Interviewer: The target is a bacterial Rieske domain-containing protein.

Target sequence: MNVQFLKRNIFQRIFGISATSKPVNPDCWTYSDGKVIIDLKKTPELEKPGGAIRLEGGNLTERLLVVFAEDKKYHVFKNRCTHMGHRRLDPVPGTNTVQCCSVNKSTYDFEGKKVYGPAPEPVVTYPVSVEGDNLISTIKIKM

Starting minibinder: EEYLIRKLLKGEMAVSDAIYIMVGDPDEEENYPGSREERIARAKRLLKRYEKELENNPKLSPETKEVLRAFLAL

A model of the two together, with the target as the first chain:
């Protein structure tokens, strides 16, 4: 397995500082009825491969990571590493992996499978579809 | 705090994990008491108090000891 590490200084890793930002346009997304909807026209971070955003707050009870990858596909993760502390993940440019922002560097492929590091479990991924200019991801399945 | 030091001394927790628990996530400041700077200073005082025991502990990895040294030098 060829695992690459995102280049971060040691203090960024000690303090668990994510390299991925919340959207510059906070109104680009909504969450209701177990689904996240992202207006891609309002989300410049997802226009080019390698881009990513974190989604937090509002009615959302968990953290999400949204990645636009080199294959020009969108991927949505529960933004919670399974290693103790449960810190955020960042995409690693030039790879098909996301990586814990901490010193442990637990790394996962886009199916959520751990490929490096001490984390004990895979990370959760969510289904994604695109309808027009809307990216839709189902986070919770209704009864 | 006594819980965290006990976990560290038993080798059940890495120093970076203990630091994160005490200092917290900058994007969730409302969940933590005091200022971030105060939490960092308190974490430094706690880890400095136990520095010798942690450095000499064979259950702790060389990597976690490097984290300890870097954090205390901050």
């Amino acid at each position: 397995m060829n695992v690459q590490f995102l280049k971060r200084n040691i203090f960024q890793r000690i303090f668990g500082i994510s390299a991925t930002s919340k959207p510059v346009n906070p109104d680009c997304w909504t969450y209701s009825d177990g689904k996240v909807i992202i207006d891609l026209k309002k989300t410049p971070e997802l226009e080019k491969p390698g881009g990513a955003i974190r989604l937090e707050g509002g009615n959302l009870t968990e953290r999400l990571l949204v990645v636009f990858a080199e294959d020009k596909k969108y991927h949505v993760f529960k933004n919670r590493c399974t290693h103790m502390g449960h810190r955020r993940l960042d995409p690693v440019p030039g790879t098909n992996t996301v990586q814990c922002c901490s010193v442990n560097k637990s790394t996962y492929d886009f199916e959520g499978k751990k490929v490096y590091g001490p984390a004990p479990e895979p990370v959760v991924t969510y289904p994604v579809s695109v309808e027009g200019d809307n990216l839709i991801s189902t986070i919770k399945i209704k009864m | 705090e006594e819980y965290l030091i006990r976990k560290l001394l038993k080798g059940e927790m890495a120093v970076s994990d203990a630091i994160y628990i005490m200092v917290g996530d900058p994007d969730e400041e409302e969940n933590y008491p005091g200022s971030r700077e105060e939490r960092i200073a308190r974490a430094k005082r706690l880890l400095k108090r136990y520095e010798k025991e942690l450095e000499n502990n064979p259950k702790l990895s060389p990597e976690t000891k490097e984290v300890l040294r870097a954090f205390l030098a901050l």

Designer: Every structure and outcome here is computed, with each effect judged by comparing predicted interfaces rather than by measurement.

Interviewer: What happens when the binder takes D27→E in a loop and E66→L in helix 4?

Designer: Predicted binding is improved, and this variant becomes the current lead. D27 forms a salt bridge with the target's R54. The longer glutamate keeps it and also reaches R88, though it comes near the target's like-charged E56. Position 66, previously without a steady contact, now grazes the target's I10. Meanwhile, binder I19 loses contact with target F15, and binder Y20 with target G16. The added salt bridge may help, but neither mutation is tested alone.

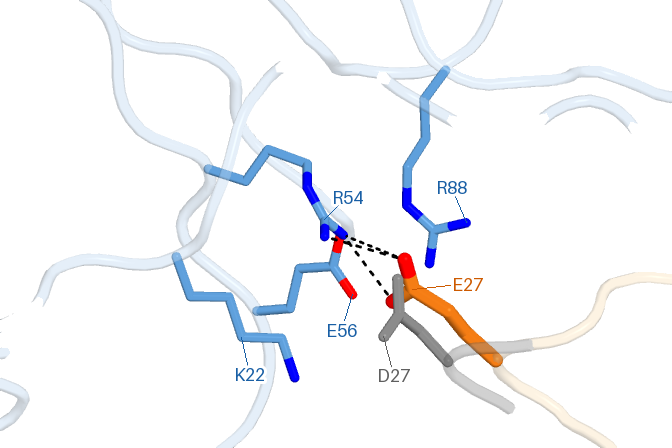
D27→E beside target K22, R54, E56 and R88, with the old side chain gray, the new one orange and target residues blue. These views use one predicted model apiece and draw its polar contacts as dashes; the description keeps to bonds found in a majority of the models.

Interviewer: What about E28→D in that loop, with V67→I in helix 4?

Designer: The modelled interface deteriorates sharply, and the binder has no reliable placement. In the current lead, E28 only brushes the target's R63 and R88, while V67 rests against its I14 and V103. Isoleucine might crowd that spot, but the two mutations cannot be separated.

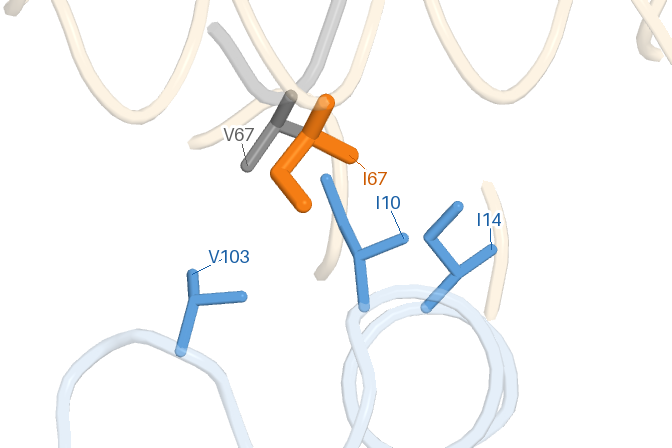
V67→I with target I10, I14 and V103.

Interviewer: And V67→A, paired with R36→M in helix 3?

Designer: Predicted binding is reduced. Alanine still touches the target's I14 but no longer reaches V103, and position 36 skims the target's F15 with either side chain. Binder I40 also loses F15, while binder S16 gains a backbone hydrogen bond with target R87. Thinner hydrophobic packing is a plausible cause, though either mutation could contribute.

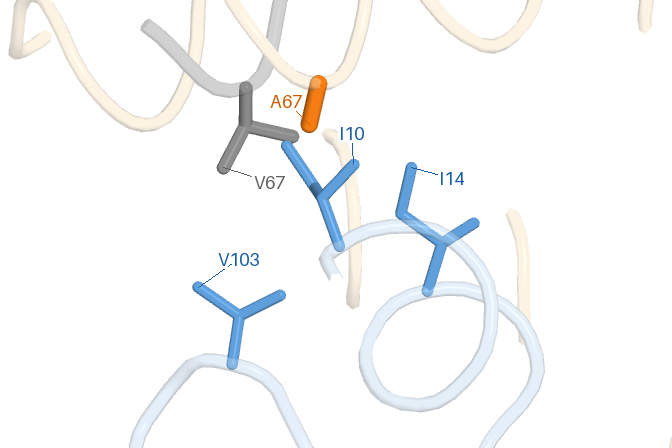
V67→A with target I10, I14 and V103.

Interviewer: How does D17→T in helix 2 fare alongside E27→W?

Designer: There is a large drop in predicted binding, with no trustworthy bound arrangement. In the current lead, D17 hydrogen-bonds to the target's H83, lies against M84 and forms a salt bridge with R87. E27 pairs with the target's R54 and R88. Removing both acids probably leaves those arginines short of partners.

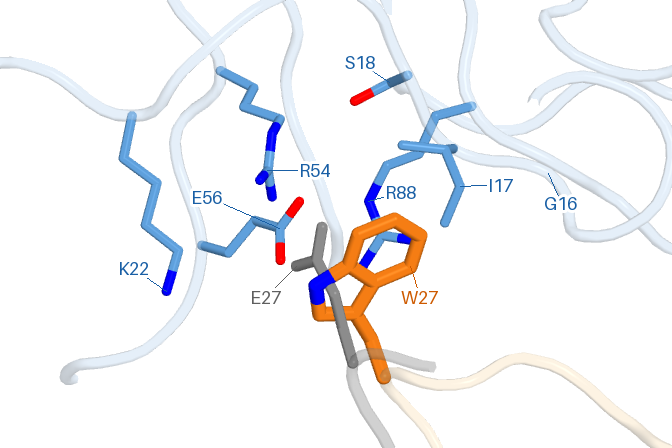
E27→W with target residues including I17, R54, E56 and R88.

Interviewer: What does K52→R do in helix 3?

Designer: Predicted binding is essentially unchanged, so the lysine stays. Neither side chain makes lasting contact with the target, and the charge is the same.

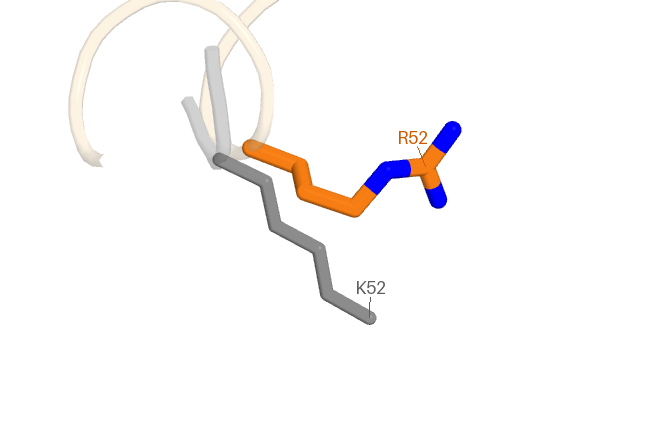
K52→R, with no target residue close enough to be drawn.

Interviewer: Suppose Y20→S in helix 2 is combined with E27→M.

Designer: The modelled interface deteriorates badly. Y20 lies across the target's F15, G85 and R87, whereas serine offers only a hydrogen bond to R87. Methionine touches the target's I17, S18, R54 and R88 but cannot form salt bridges. Binder D17 also loses its bridge to R87. New bridges, from binder D25 to target R63 and binder E28 to target R88, apparently fail to make up for these losses.

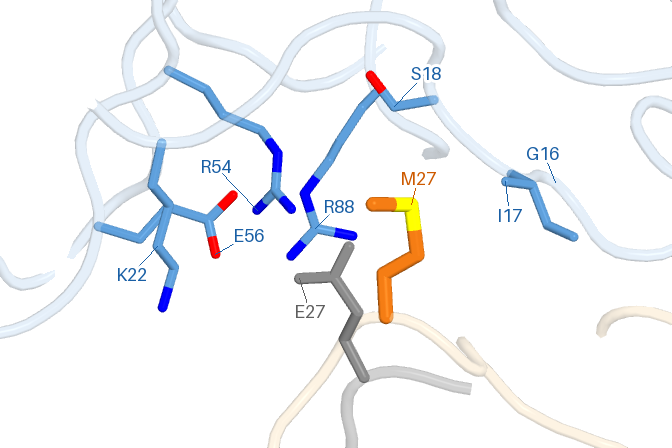
E27→M with target residues including I17, S18, R54 and R88.

Interviewer: What about E27→W on its own?

Designer: Predicted binding is greatly reduced by this mutation alone. Tryptophan sits against the target's I17 and R88, but both of the glutamate's salt bridges go, as does the one from binder D17 to target R87. Binder Y20 gains a hydrogen bond to the backbone of target G85, and binder I21 meets target M84. I infer that charge pairing matters more here than added surface.

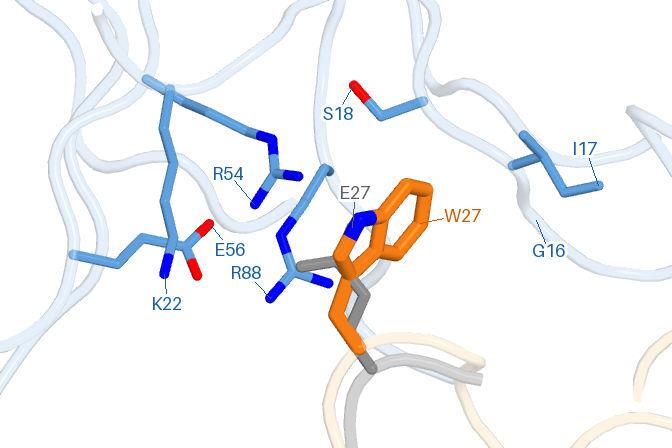
E27→W alone, with target residues including I17, R54 and R88.

Interviewer: And reversing the charge with E27→R?

Designer: The modelled interface deteriorates severely, leaving no dependable pose. Arginine could suit the target's E56, but it would face R54 and R88, the glutamate's former partners. Along with the tryptophan and methionine variants, this suggests the position needs an acid.

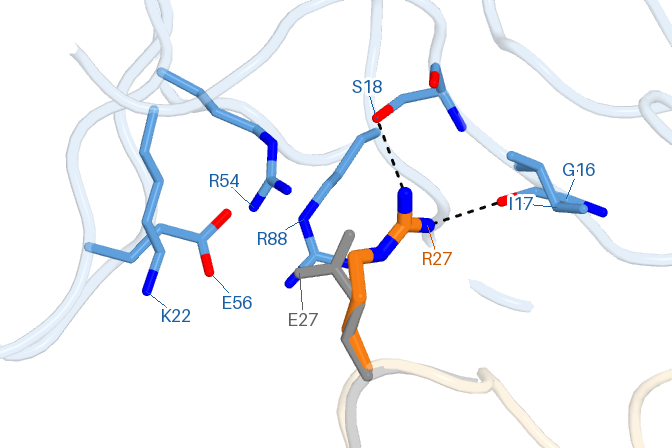
E27→R with target residues including R54, E56 and R88.

Interviewer: Near the binder's C-terminus, what comes of A70→G with L74→V?

Designer: Predicted binding falls steeply, and the complex becomes uncertain. A70, in helix 4, touches the target's F11, and L74, just beyond the helix, covers F11 and F15. Both replacements offer less hydrophobic surface to those rings, and glycine may also loosen the helix. Their separate shares are unknown.

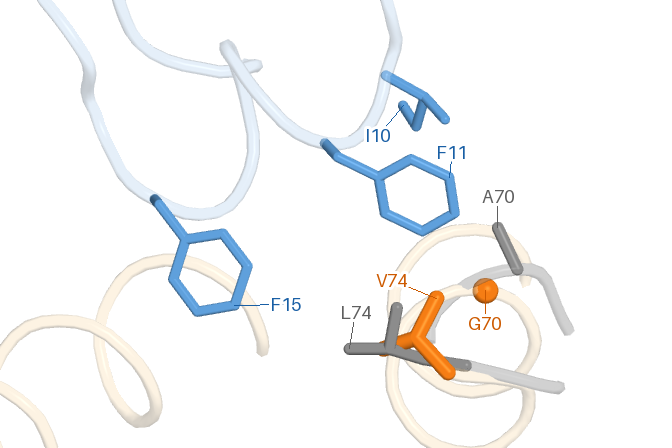
L74→V and A70→G with target I10, F11 and F15.

Interviewer: How about V23→P in helix 2?

Designer: Predicted binding is strongly reduced, with no convincing docked position. V23 sits against the target's F15. Proline lacks the backbone hydrogen that a helix uses for bonding, so it may distort this segment and the acidic loop that follows.

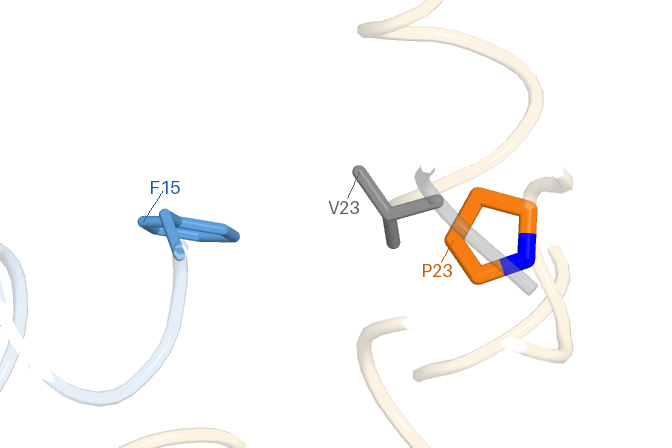
V23→P with target F15, the variant laid onto the earlier design's pose.

Interviewer: What is the effect of N31→K, in the loop before helix 3?

Designer: The modelled interface improves, making this the current lead. Neither asparagine nor lysine holds a steady contact with the target. Binder Y20 regains its contact with target G16, but the contacts do not explain how the lysine helps.

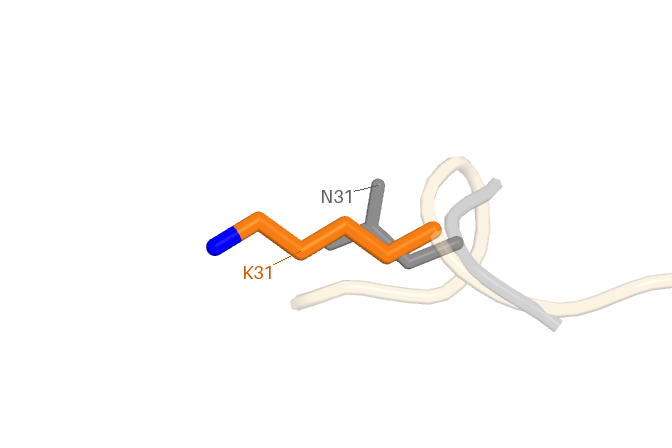
N31→K, with no target residue near enough to show.

Interviewer: And D25→E, earlier in that loop?

Designer: Predicted binding is much reduced. Either acid forms a salt bridge with the target's R88, and binder E28 gains one there too. However, binder Y20 loses target F15 and G16, and binder E63 loses target V103. The longer side chain may hold its bridge at the cost of shifting the binder away from those contacts.

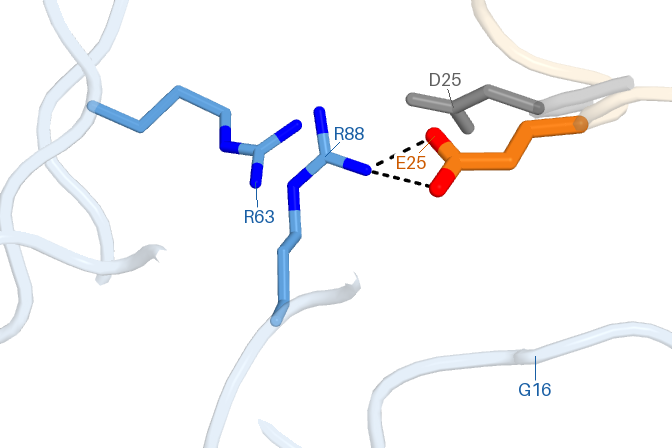
D25→E with target G16, R63 and R88.

Interviewer: What happens with E63→Q in helix 4?

Designer: Predicted binding is improved, and the mutation joins the current lead. Glutamate touches the target's V103 and forms a salt bridge with K105, while glutamine keeps only the V103 contact. Perhaps a neutral side chain is easier to tuck against valine, and the bridge is worth little.

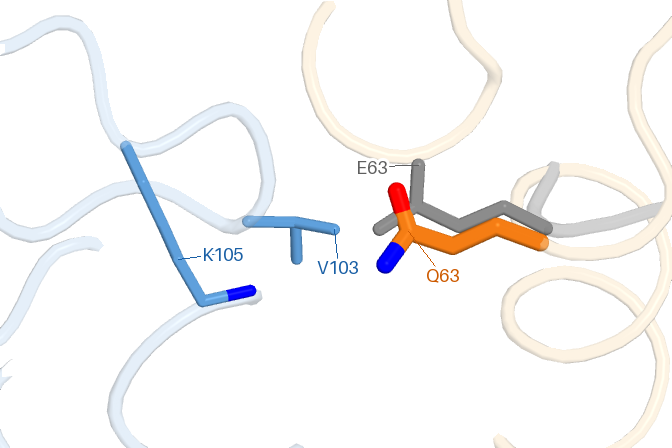
E63→Q with target V103 and K105.

Interviewer: What if the reverse, Q63→E, comes with M13→I in the loop before helix 2?

Designer: The modelled interface deteriorates markedly. Glutamate recovers the bridge to the target's K105 but loses V103. Isoleucine touches the target's M84, as methionine does, and binder I21 now meets it too. The result fits the preference for glutamine just seen, although the branched isoleucine may add to the loss.

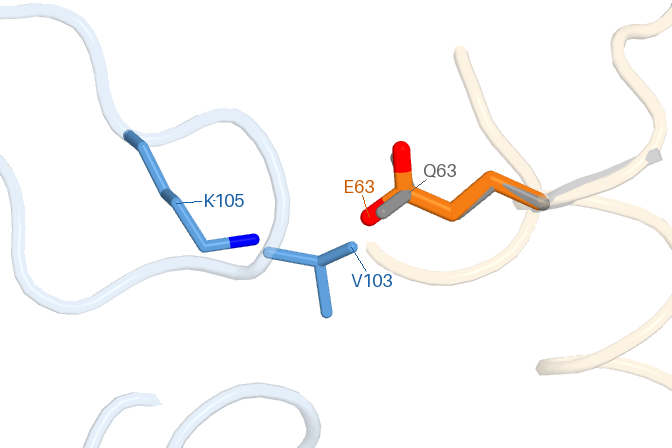
Q63→E with target V103 and K105.

Interviewer: How do A14→V, in that same loop, and D17→K fare together?

Designer: Predicted binding is heavily reduced, and no credible pose emerges. A14 has no stable target contact, while D17 engages the target's H83, M84 and R87. A positive charge facing R87 is the likelier problem, but the valine cannot be ruled out.

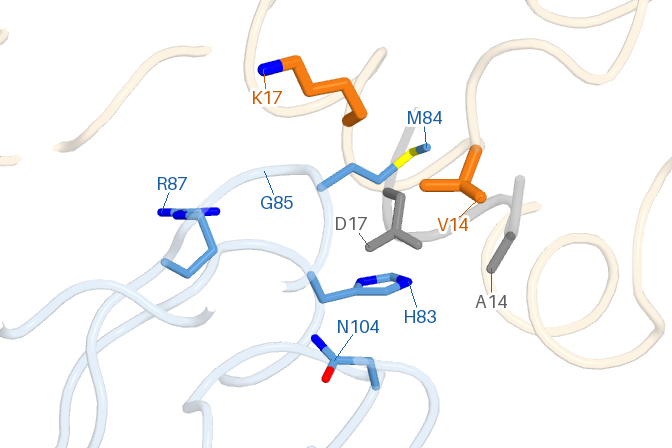
D17→K and A14→V with target H83, M84, G85, R87 and N104.

Interviewer: What about A70→M?

Designer: The modelled interface holds about level, and the current lead keeps alanine. Methionine retains the contact with the target's F11 and extends to I10. There seems to be room for a larger side chain, but little reward.

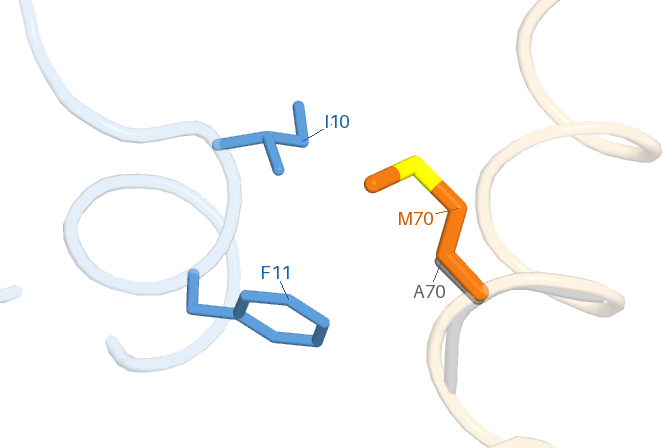
A70→M with target I10 and F11.

Interviewer: And its neighbor, F71→I?

Designer: Predicted binding is about the same, so phenylalanine remains. Isoleucine also rests on the target's F15, and binder I19 regains contact with that ring. Hydrophobic contact appears sufficient here, aromatic or not.

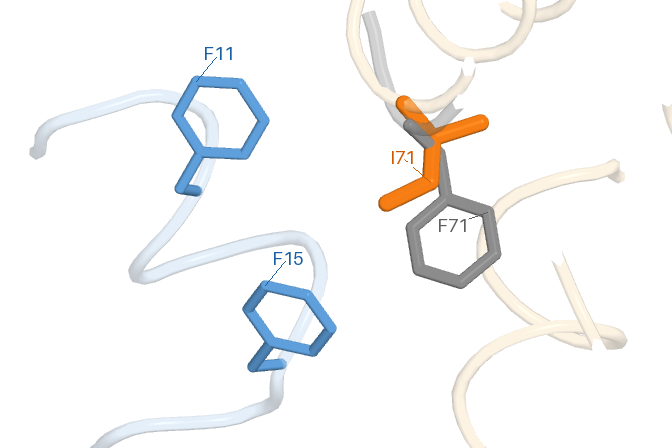
F71→I with target F11 and F15.

Interviewer: Which design is best overall?

Designer: The one carrying D27→E, N31→K, E63→Q and E66→L. Its predicted binding is greatly improved over the start, and its interface is modelled with confidence.

Final sequence: EEYLIRKLLKGEMAVSDAIYIMVGDPEEEEKYPGSREERIARAKRLLKRYEKELENNPKLSPQTKLVLRAFLAL

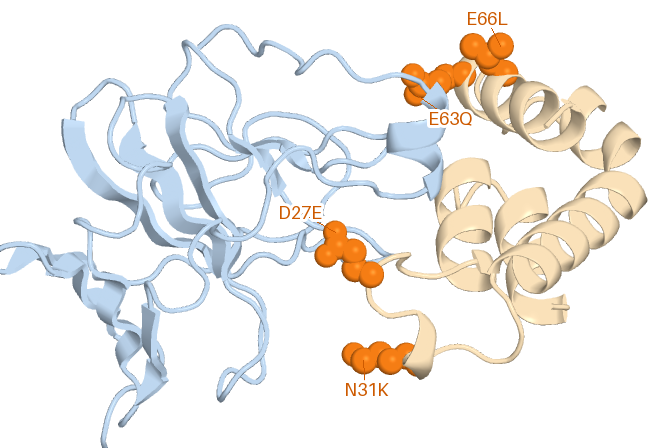
The final complex, with the target pale blue, the binder pale orange and side chains that differ from the start as orange spheres.

Interviewer: So what does this target want from a binder?

Designer: The predictions favor hydrophobic cover for the target's F11, I14 and F15, supplied by binder I19, Y20, V23, I40, V67, A70, F71 and L74. Position 70 tolerates methionine and 71 isoleucine. Binder M13 covers target M84, while S16, V67 and a neutral Q63 meet target V103.

They also favor acids facing the target's arginines: D17 for R87, the short D25 for R88, and E27 for R54. E27's additional bridge to R88 is absent from the final model. Lysine is preferred over asparagine at binder position 31, for unclear reasons.

They argue against a hydrophobic or positive residue at 27, a longer acid at 25, glutamate at 63 and proline at 23. On weaker evidence from paired mutations, avoid replacing D17, resizing V67, or shrinking Y20, A70 and L74. An extra salt bridge is not favored in the variants where it comes with lost packing.